# Shaping a nanobody against cold shock protein CspA

The site on bacterial cold shock protein CspA poses a mixed chemical problem: aromatic rings lie exposed on its strands, surrounded by charged side chains and polar loop backbone. A binder has to cover greasy surface while compensating any polar groups it cuts off from water.

Target sequence: MAIGTVKWFNPVKGFGFITPDEGGSDAFVHISAVERAGLSTLQEGQRVNYELQPGRNGKSSAENLSVSE

Starting nanobody (VHH) sequence: EVQLVESGGGVVQPGGSLRLSCAASGFTFSSYAMYWYRQAAGIERELIASILSSGRTNYVDSVKGRFTISRDNSENTMYLQMNSLRAEDTGLYYCASMSLESIRQGGEYDYWGQGTLVTVSS

Computed backbone of the complex, before any changes:
Amino acid sequence: MAIGTVKWFNPVKGFGFITPDEGGSDAFVHISAVERAGLSTLQEGQRVNYELQPGRNGKSSAENLSVSE
Amino acid sequence: EVQLVESGGGVVQPGGSLRLSCAASGFTFSSYAMYWYRQAAGIERELIASILSSGRTNYVDSVKGRFTISRDNSENTMYLQMNSLRAEDTGLYYCASMSLESIRQGGEYDYWGQGTLVTVSS
């Protein structure tokens, strides 16, 4: 479980990035993960909880999103 | 050699329809996200629709309900069906592609077409 701030998200592009509170590389987030969380989009600066999950090419993506205060 | 070639543009009256095609070659089409942009005179290029490698489609509000993006991976071709066209839809329509690698590295487009002109006038 990680916490971060949405760097940007574009629902027409279908993805975006989250800046982790703990530092390191920005976390990639796909629109399908946003929808699985019951959200239509994310907004720049929005605080979110997430889990990094390994992707097909070994790269991680943010999953199990929820809005943090 | 990679190519994206748009076709199907033309002159149409308001309320009319056009179907644009974007034929792709030189890359594994099925693994790329595909995008339609348009550019009217004096305005920056605008992303209007996307279709991801999964088949997921996304639209800006101004075209939602009027435009339908689709892809045929067996034909390496993306389409844009444009209905209920308005004068403000006039512009140069471009297709663009983005690999999964490019998406995860910050979202730069890998390839662009040259555009096809759509003119909506009475």
């Amino acid at each position: 479980m990680a916490i971060g701030t949405v760097k940007w998200f574009n629902p027409v592009k279908g993805f975006g990035f989250i800046t982790p509170d703990e530092g390191g590389s920005d976390a990639f987030v796909h629109i399908s993960a946003v929808e699985r969380a019951g959200l239509s989009t994310l907004q720049e600066g929005q605080r979110v909880n997430y889990e990094l999950q390994p992707g097909r090419n070994g790269k991680s993506s943010a999953e199990n999103l929820s809005v943090s205060e | 050699e990679v190519q994206l070639v748009e076709s199907g543009g033309g002159v149409v009256q308001p309320g009319g329809s056009l179907r644009l095609s974007c034929a792709a070659s030189g890359f594994t089409f099925s693994s790329y996200a595909m995008y339609w942009y348009r550019q009217a005179a004096g305005i920056e290029r605008e992303l209007i629709a996307s279709i991801l490698s999964s088949g997921r489609t996304n639209y800006v509000d101004s075209v939602k309900g009027r435009f339908t993006i689709s892809r045929d991976n067996s034909e390496n071709t993306m389409y844009l069906q444009m209905n209920s066209l308005r004068a403000e839809d006039t512009g140069l329509y471009y297709c663009a592609s983005m690999s999964l690698e490019s998406i995860r590295q910050g979202g730069e487009y890998d390839y662009w077409g040259q555009g096809t002109l759509v003119t909506v006038s009475s």

All structures and outcomes here come from computation, not from measurement. Numbering is sequential along each chain and follows no antibody scheme. Each design is built on and compared with the current lead, initially the starting nanobody.

## 1. Ser50Phe+Arg104Ala

In the binder, CDR2 Ser50 hydrogen-bonds to the backbone of target Val12, while CDR3 Arg104 rests on target Phe28 and Lys59 and bonds to the Ser60 backbone. What follows from enlarging one and trimming the other?

Prediction: The design ranks lower and is set aside. No reliable pose emerges, so crowding at 50 and lost contacts at 104 are both possible causes.

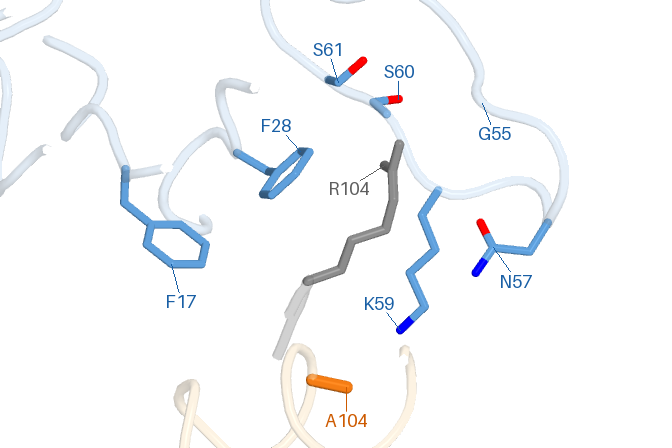
Arg104Ala is overlaid on the earlier pose near target Phe28, Lys59 and Ser60, with the old side chain gray, the new one orange and target residues blue. Dashes in these pictures mark polar contacts in a single prediction; only those that persist from model to model count as bonds in the text.

## 2. Ile103Met

Ile103 in CDR3 lies against target Phe15 and Phe28. Does an unbranched side chain of similar size make a difference?

Prediction: The modelled interface improves greatly, and this becomes the current lead. Met103 touches the same rings, and its flexibility probably lets it fit them better. Nearby, binder Ser50 gains packing on target Val12 and binder Asn58 bonds to the target Pro11 backbone, while binder Arg104 loses its hold on target Lys59 and Ser60.

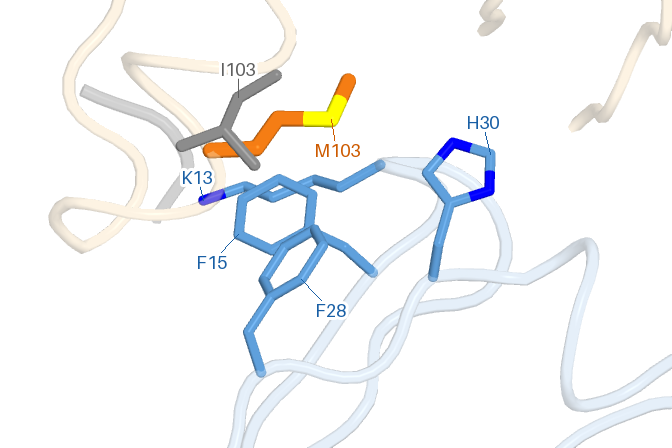
Ile103Met is shown with target Phe15 and Phe28.

## 3. Gln105Arg

Gln105 in CDR3 only grazes target Lys59. How does a positive charge fare here?

Prediction: The ranking is essentially unchanged, and the lead keeps glutamine. Arginine also just brushes Lys59, perhaps too loosely for the like charges to matter.

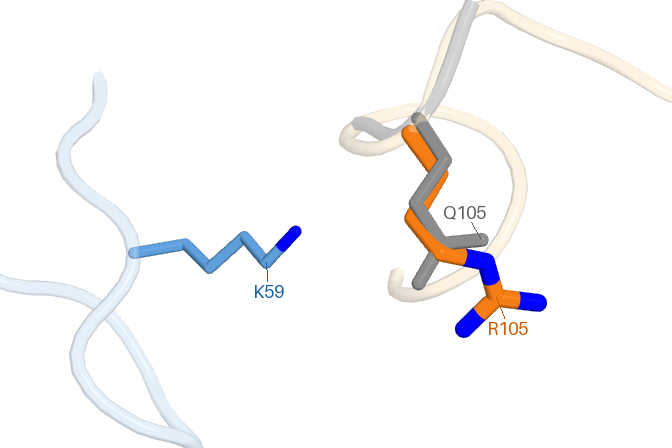
Gln105Arg appears beside target Lys59.

## 4. Met103Ala

The binder's Met103 covers target Phe15 and Phe28. What happens when it shrinks to a methyl group?

Prediction: Predicted binding is weaker, so methionine stays. Alanine still meets both rings but presumably covers less of them.

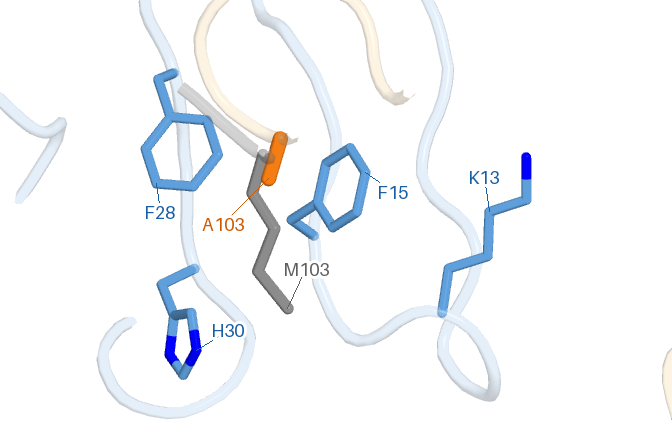
Met103Ala is drawn with target Phe15 and Phe28.

## 5. Tyr59Arg+Leu100Pro

CDR2 Tyr59 has only glancing contact with target Val12, whereas CDR3 Leu100 leans on target Phe28. What do arginine and proline do in their places?

Prediction: The pair comes out behind and is dropped. Arg59 remains peripheral, Pro100 has no lasting contact, and binder Asn58 stops packing against target Pro11. Uncovering part of Phe28 is a plausible cause, though neither substitution is tested alone.

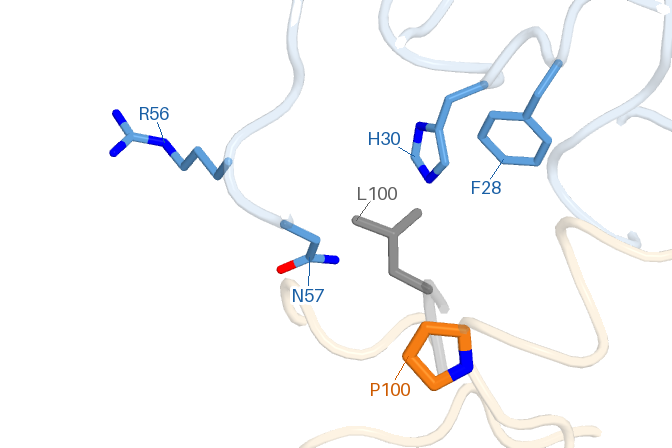
Leu100Pro is shown near target Phe28 and His30.

## 6. Ser50Ile

The binder's Ser50 sits against target Val12 and hydrogen-bonds to its backbone. How does a hydrophobic side chain suit this spot beside a valine?

Prediction: The substitution is computed to be highly unfavorable, and serine stays. The model cannot place the binder with confidence. Isoleucine lacks the hydroxyl and may be too bulky so near the target backbone.

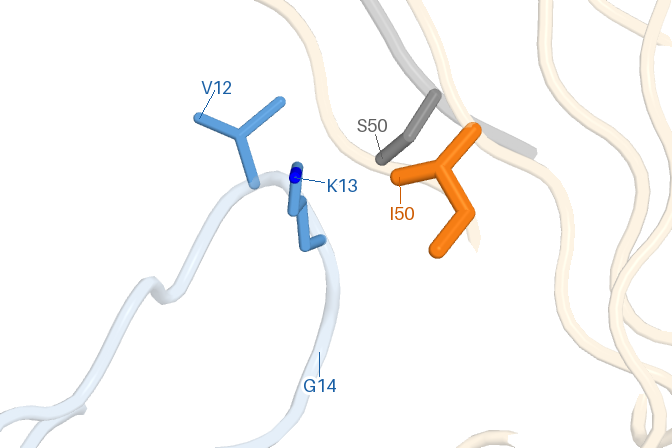
Ser50Ile appears with target Val12, Lys13 and Gly14.

## 7. Arg104Val

In the current lead, Arg104 contacts target Phe28 and hydrogen-bonds to target Ser61. What does a short, nonpolar replacement do?

Prediction: The design ranks about level, leaving the lead in place. Valine packs against target Phe28 and Lys59, and the added contact may offset the missing hydrogen bond.

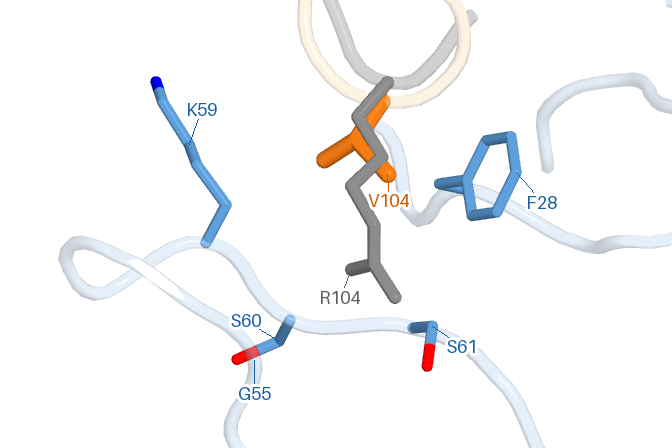
Arg104Val is drawn with target Phe28, Lys59 and Ser61.

## 8. Arg104Tyr+Tyr109Glu

Binder Arg104 engages target Phe28 and Ser61, while CDR3 Tyr109 skims target Lys13. What comes of a ring at 104 and an acid at 109?

Prediction: Computed binding hardly moves, and neither substitution is kept. Tyr104 lies on target Phe28 and Lys59, and Glu109 forms a salt bridge with Lys13. The hydrogen bonds to target Ser61 and Pro11 disappear, so gains and losses may cancel.

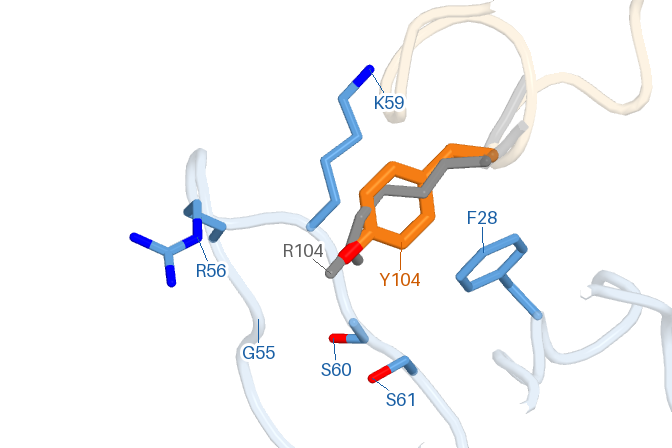
Arg104Tyr is shown among target Phe28, Lys59 and Ser61.

## 9. Arg104Gln

The lead still uses Arg104 to reach target Phe28 and Ser61. How does a neutral amide compare?

Prediction: Predicted binding is stronger, making this the current lead. Gln104 packs against target Phe28 and Lys59 and hydrogen-bonds to target Asn57 and Ser61. It seems to combine the packing available to valine with polar bonds that valine's side chain cannot make.

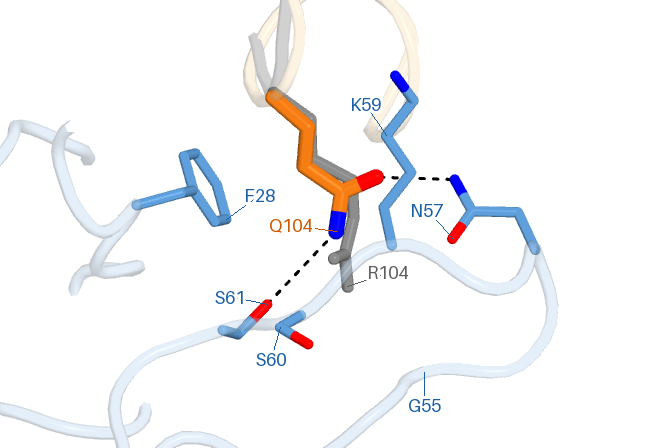
Arg104Gln appears with target Phe28, Asn57, Lys59 and Ser61.

## 10. Ser53Thr+Asn58Gly

In CDR2, Ser53 has no consistent target contact, while Asn58 touches target Pro11 and Val12 and bonds to the Pro11 backbone. What results from adding a methyl at 53 and removing the side chain at 58?

Prediction: The design comes out ahead, and both substitutions are carried forward. Thr53 makes no stable contact, and Gly58 scarcely reaches Val12. Binder Arg56 now bonds to the Pro11 backbone, and binder Glu101 gains packing on target Lys59. Glycine may make room for the arginine, but neither substitution can be credited separately.

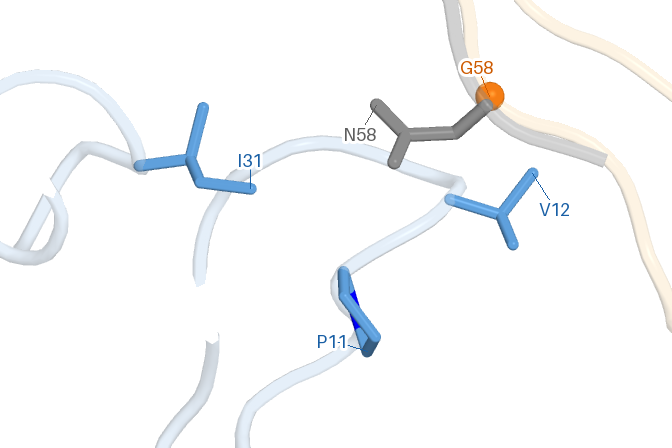
Asn58Gly is drawn near target Pro11, Val12 and Ile31.

## 11. Arg56Lys

Besides bonding to target Pro11, CDR2 Arg56 lies against the target's helical Ile31 and Glu35, forming a salt bridge with the latter. What changes with lysine?

Prediction: The modelled interface holds roughly steady, and arginine remains. Lysine preserves the packing and salt bridge, which may matter more than what is lost: the Pro11 bond and binder Glu101's packing on target Lys59.

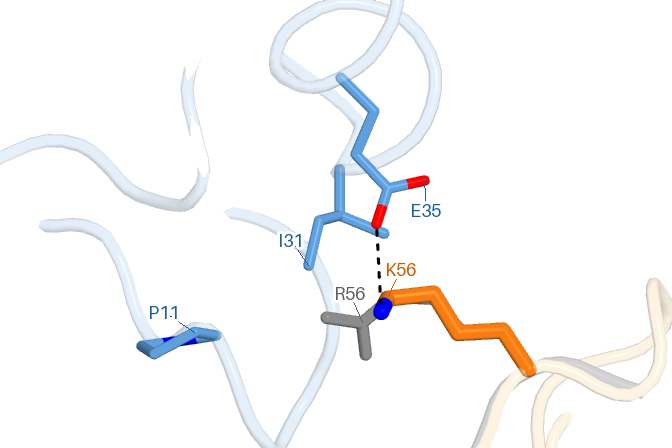
Arg56Lys is shown with target Pro11, Ile31 and Glu35.

## 12. Leu52Val

Leu52 in CDR2 lightly brushes target Lys13, Gly14, His30 and Ile31. Does shortening it matter?

Prediction: Valine ranks lower and is not adopted. It has no persistent target contact, and binder Glu101 no longer packs against target Lys59. Leucine's light touches may together fill useful space.

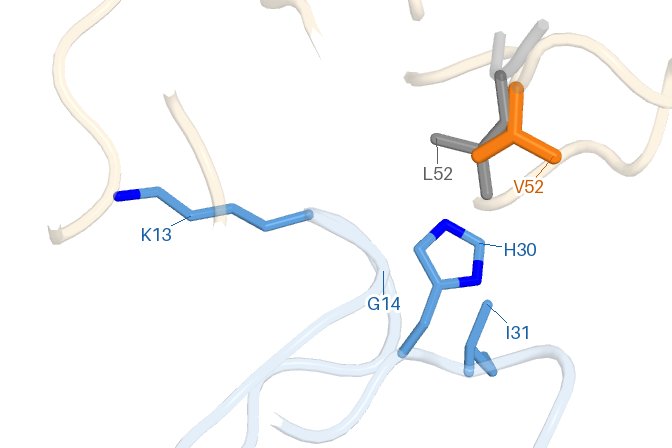
Leu52Val appears among target Lys13, Gly14, His30 and Ile31.

## 13. Glu101Asn+Tyr109Arg

In CDR3, Glu101 rests against target Lys59 and Tyr109 grazes target Lys13. What is the effect of making this loop more positive?

Prediction: The modelled interface deteriorates, so the lead stands. Asn101 hydrogen-bonds to Lys59, while Arg109 finds no regular partner. Removing an acid and adding a base near these lysines probably hurts, although the individual effects cannot be separated.

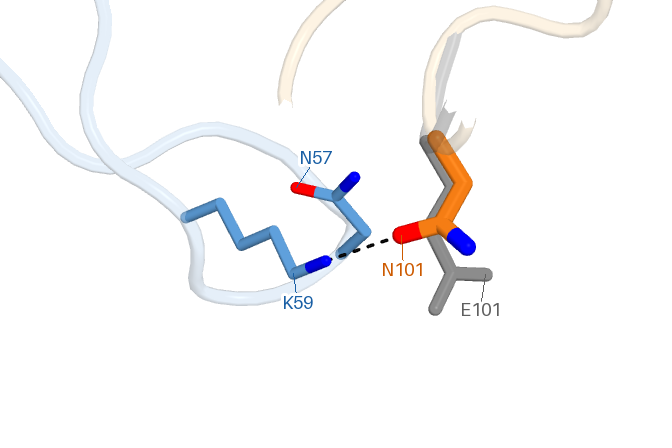
Glu101Asn is drawn beside target Asn57 and Lys59.

## 14. Ser50Phe

Binder Ser50 still touches target Val12 and bonds to its backbone. How does phenylalanine fare as a single substitution?

Prediction: Predicted binding is much weaker, and serine is retained. No dependable pose is found. As with isoleucine, the likely trouble is extra bulk combined with loss of the hydroxyl.

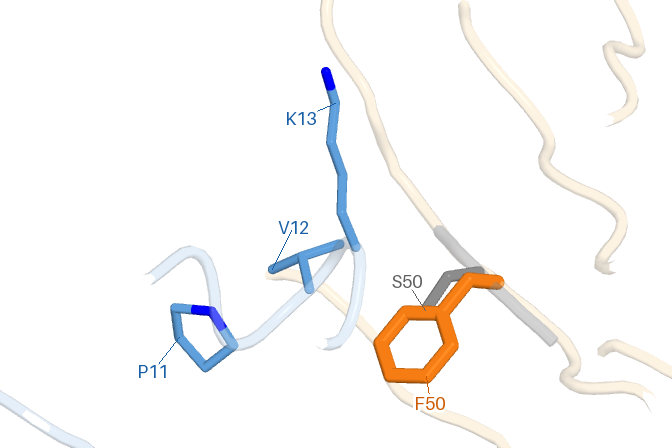
Ser50Phe is shown with target Pro11, Val12 and Lys13.

## 15. Gln105Lys

The binder's Gln105 sits just within reach of target Lys59. What does lysine do here?

Prediction: The two designs rank about equally, and the lead is unchanged. Contact with Lys59 stays marginal, as it does with arginine, suggesting a tolerant position at the rim.

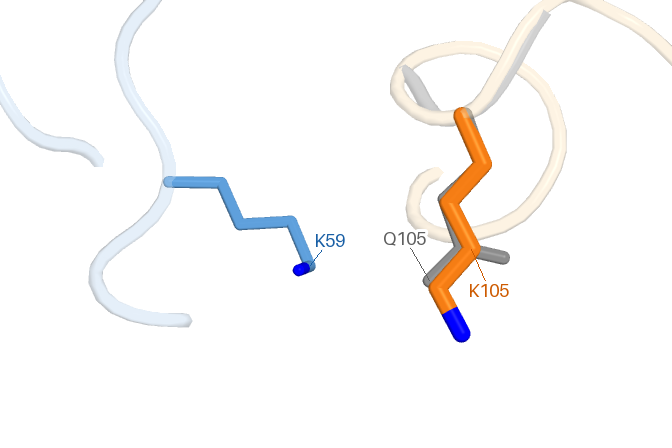
Gln105Lys appears next to target Lys59.

## 16. Met103Ile

Binder Met103 lies across target Phe15 and Phe28. With other positions now altered, what does a return to isoleucine bring?

Prediction: The design falls far behind, so methionine stays. Ile103 reaches both rings, but binder Arg56, Leu100 and Glu101 lose contacts with target Pro11, Phe28 and Lys59, respectively. Branching near the backbone may change how the whole nanobody seats itself.

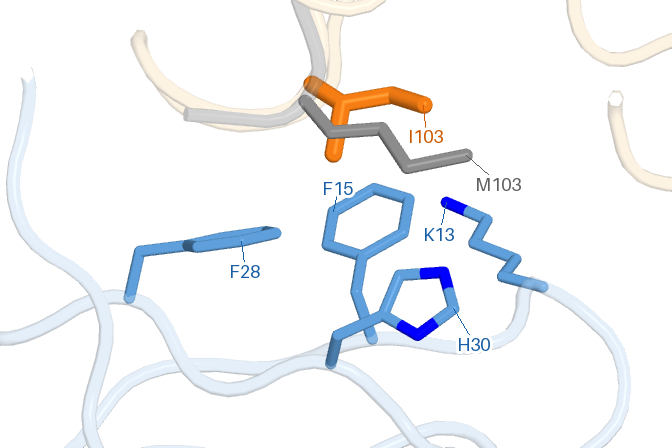
Met103Ile is drawn against target Phe15 and Phe28.

## 17. Arg56Met+Tyr59Trp

Binder Arg56 engages target Pro11, Ile31 and Glu35, while binder Tyr59 skims target Val12. How does a more hydrophobic CDR2 compare?

Prediction: The combination is computed to be unfavorable and is discarded. Met56 keeps the packing on Ile31 and Glu35 without the salt bridge or Pro11 bond, and Trp59 stays marginal. Since lysine is tolerated at 56, the lost charge is a likely cause, though tryptophan may contribute.

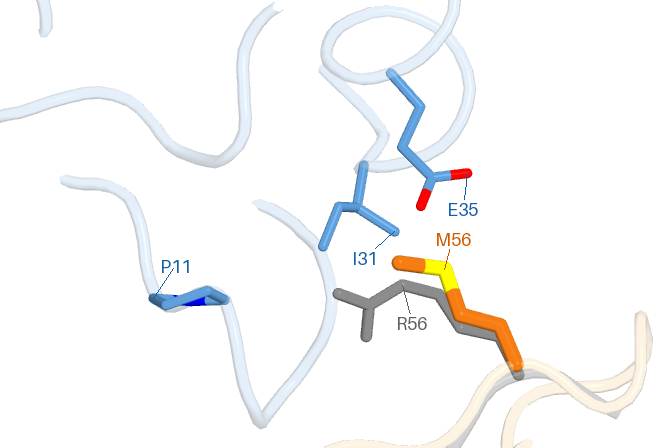
Arg56Met is shown near target Pro11, Ile31 and Glu35.

## 18. Gln104Gly

Binder Gln104 contacts target Phe28 and Lys59 and hydrogen-bonds to target Asn57 and Ser61. What happens without its side chain?

Prediction: The design ranks lower, and glutamine is kept. Glycine only brushes target Phe17 and Phe28, and binder Glu101 loses its packing on Lys59. The missing contacts, perhaps with a looser loop, probably account for the drop.

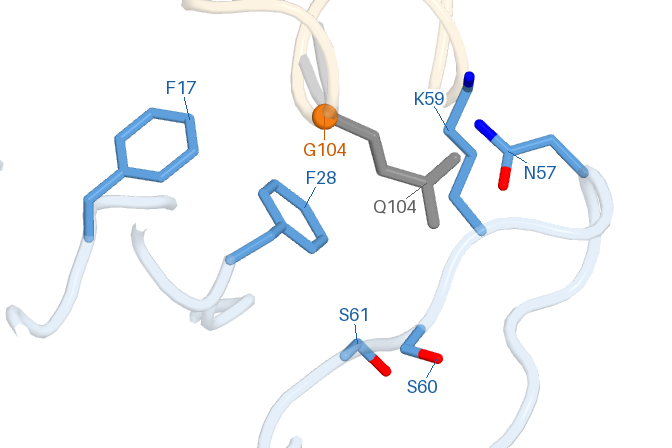
Gln104Gly appears with target Phe17, Phe28, Asn57, Lys59 and Ser61.

## 19. Tyr35Arg

Tyr35 in CDR1 lies along target Lys13 and hydrogen-bonds to its backbone. How does arginine, another hydrogen-bond donor, perform?

Prediction: The modelled interface deteriorates sharply, and tyrosine stays. Arg35 makes the same kinds of contact with Lys13, so these do not explain the result. Elsewhere, binder Ser50 and Glu101 lose packing, and binder Gln104 loses its bond to target Ser61. A positive charge beside the lysine may unsettle the wider fit.

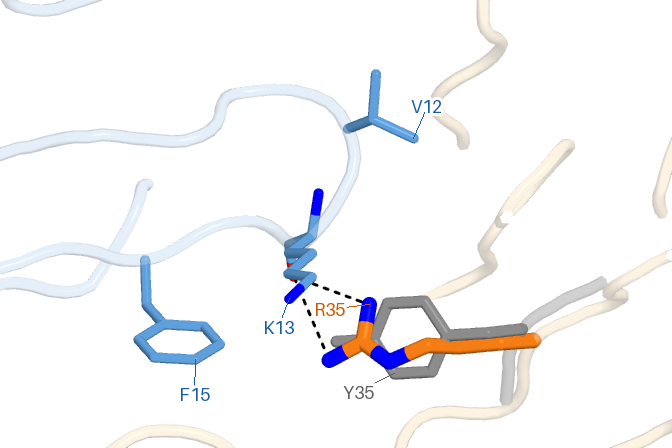
Tyr35Arg is drawn with target Val12, Lys13 and Phe15.

## What this target wants from a binder

The best overall is design 10, which carries Ser53Thr+Asn58Gly+Ile103Met+Arg104Gln and ranks far higher than the start, with a confidently predicted interface.

Final sequence: EVQLVESGGGVVQPGGSLRLSCAASGFTFSSYAMYWYRQAAGIERELIASILTSGRTGYVDSVKGRFTISRDNSENTMYLQMNSLRAEDTGLYYCASMSLESMQQGGEYDYWGQGTLVTVSS

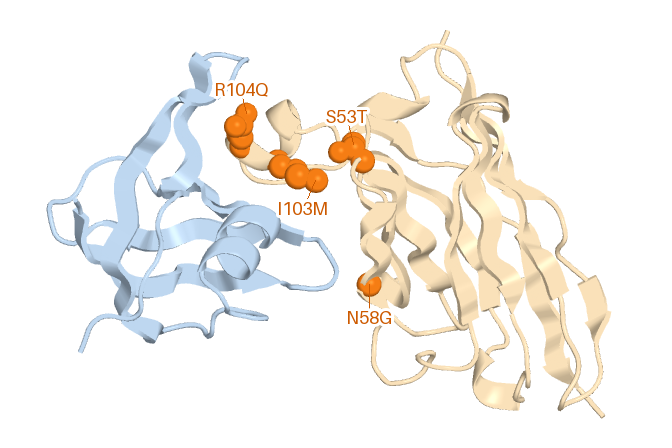
The final complex shows the target in pale blue, the binder in pale orange and the side chains that differ from the start as orange spheres.

Over target Phe15 and Phe28, the predictions favor a hydrophobic CDR3 surface, with flexible Met103 accompanied by Met98 and Leu100. At its edge, binder Gln104 supplies both packing and hydrogen bonds, and Glu101 sits against target Lys59.

Along the target's Val12 and Lys13, they favor backbone hydrogen bonds from the binder's small Ser50 and aromatic Tyr35, with framework Leu47 adding packing and Leu52 close by. Facing target Glu35, binder position 56 appears to need a long, positive side chain, either arginine or lysine. Binder position 105 is tolerant in the designs tried.

The predictions weigh most heavily against bulky hydrophobic residues at binder position 50, isoleucine at 103 and arginine at 35. They also disfavor trimming 52 to valine, 103 to alanine or 104 to glycine.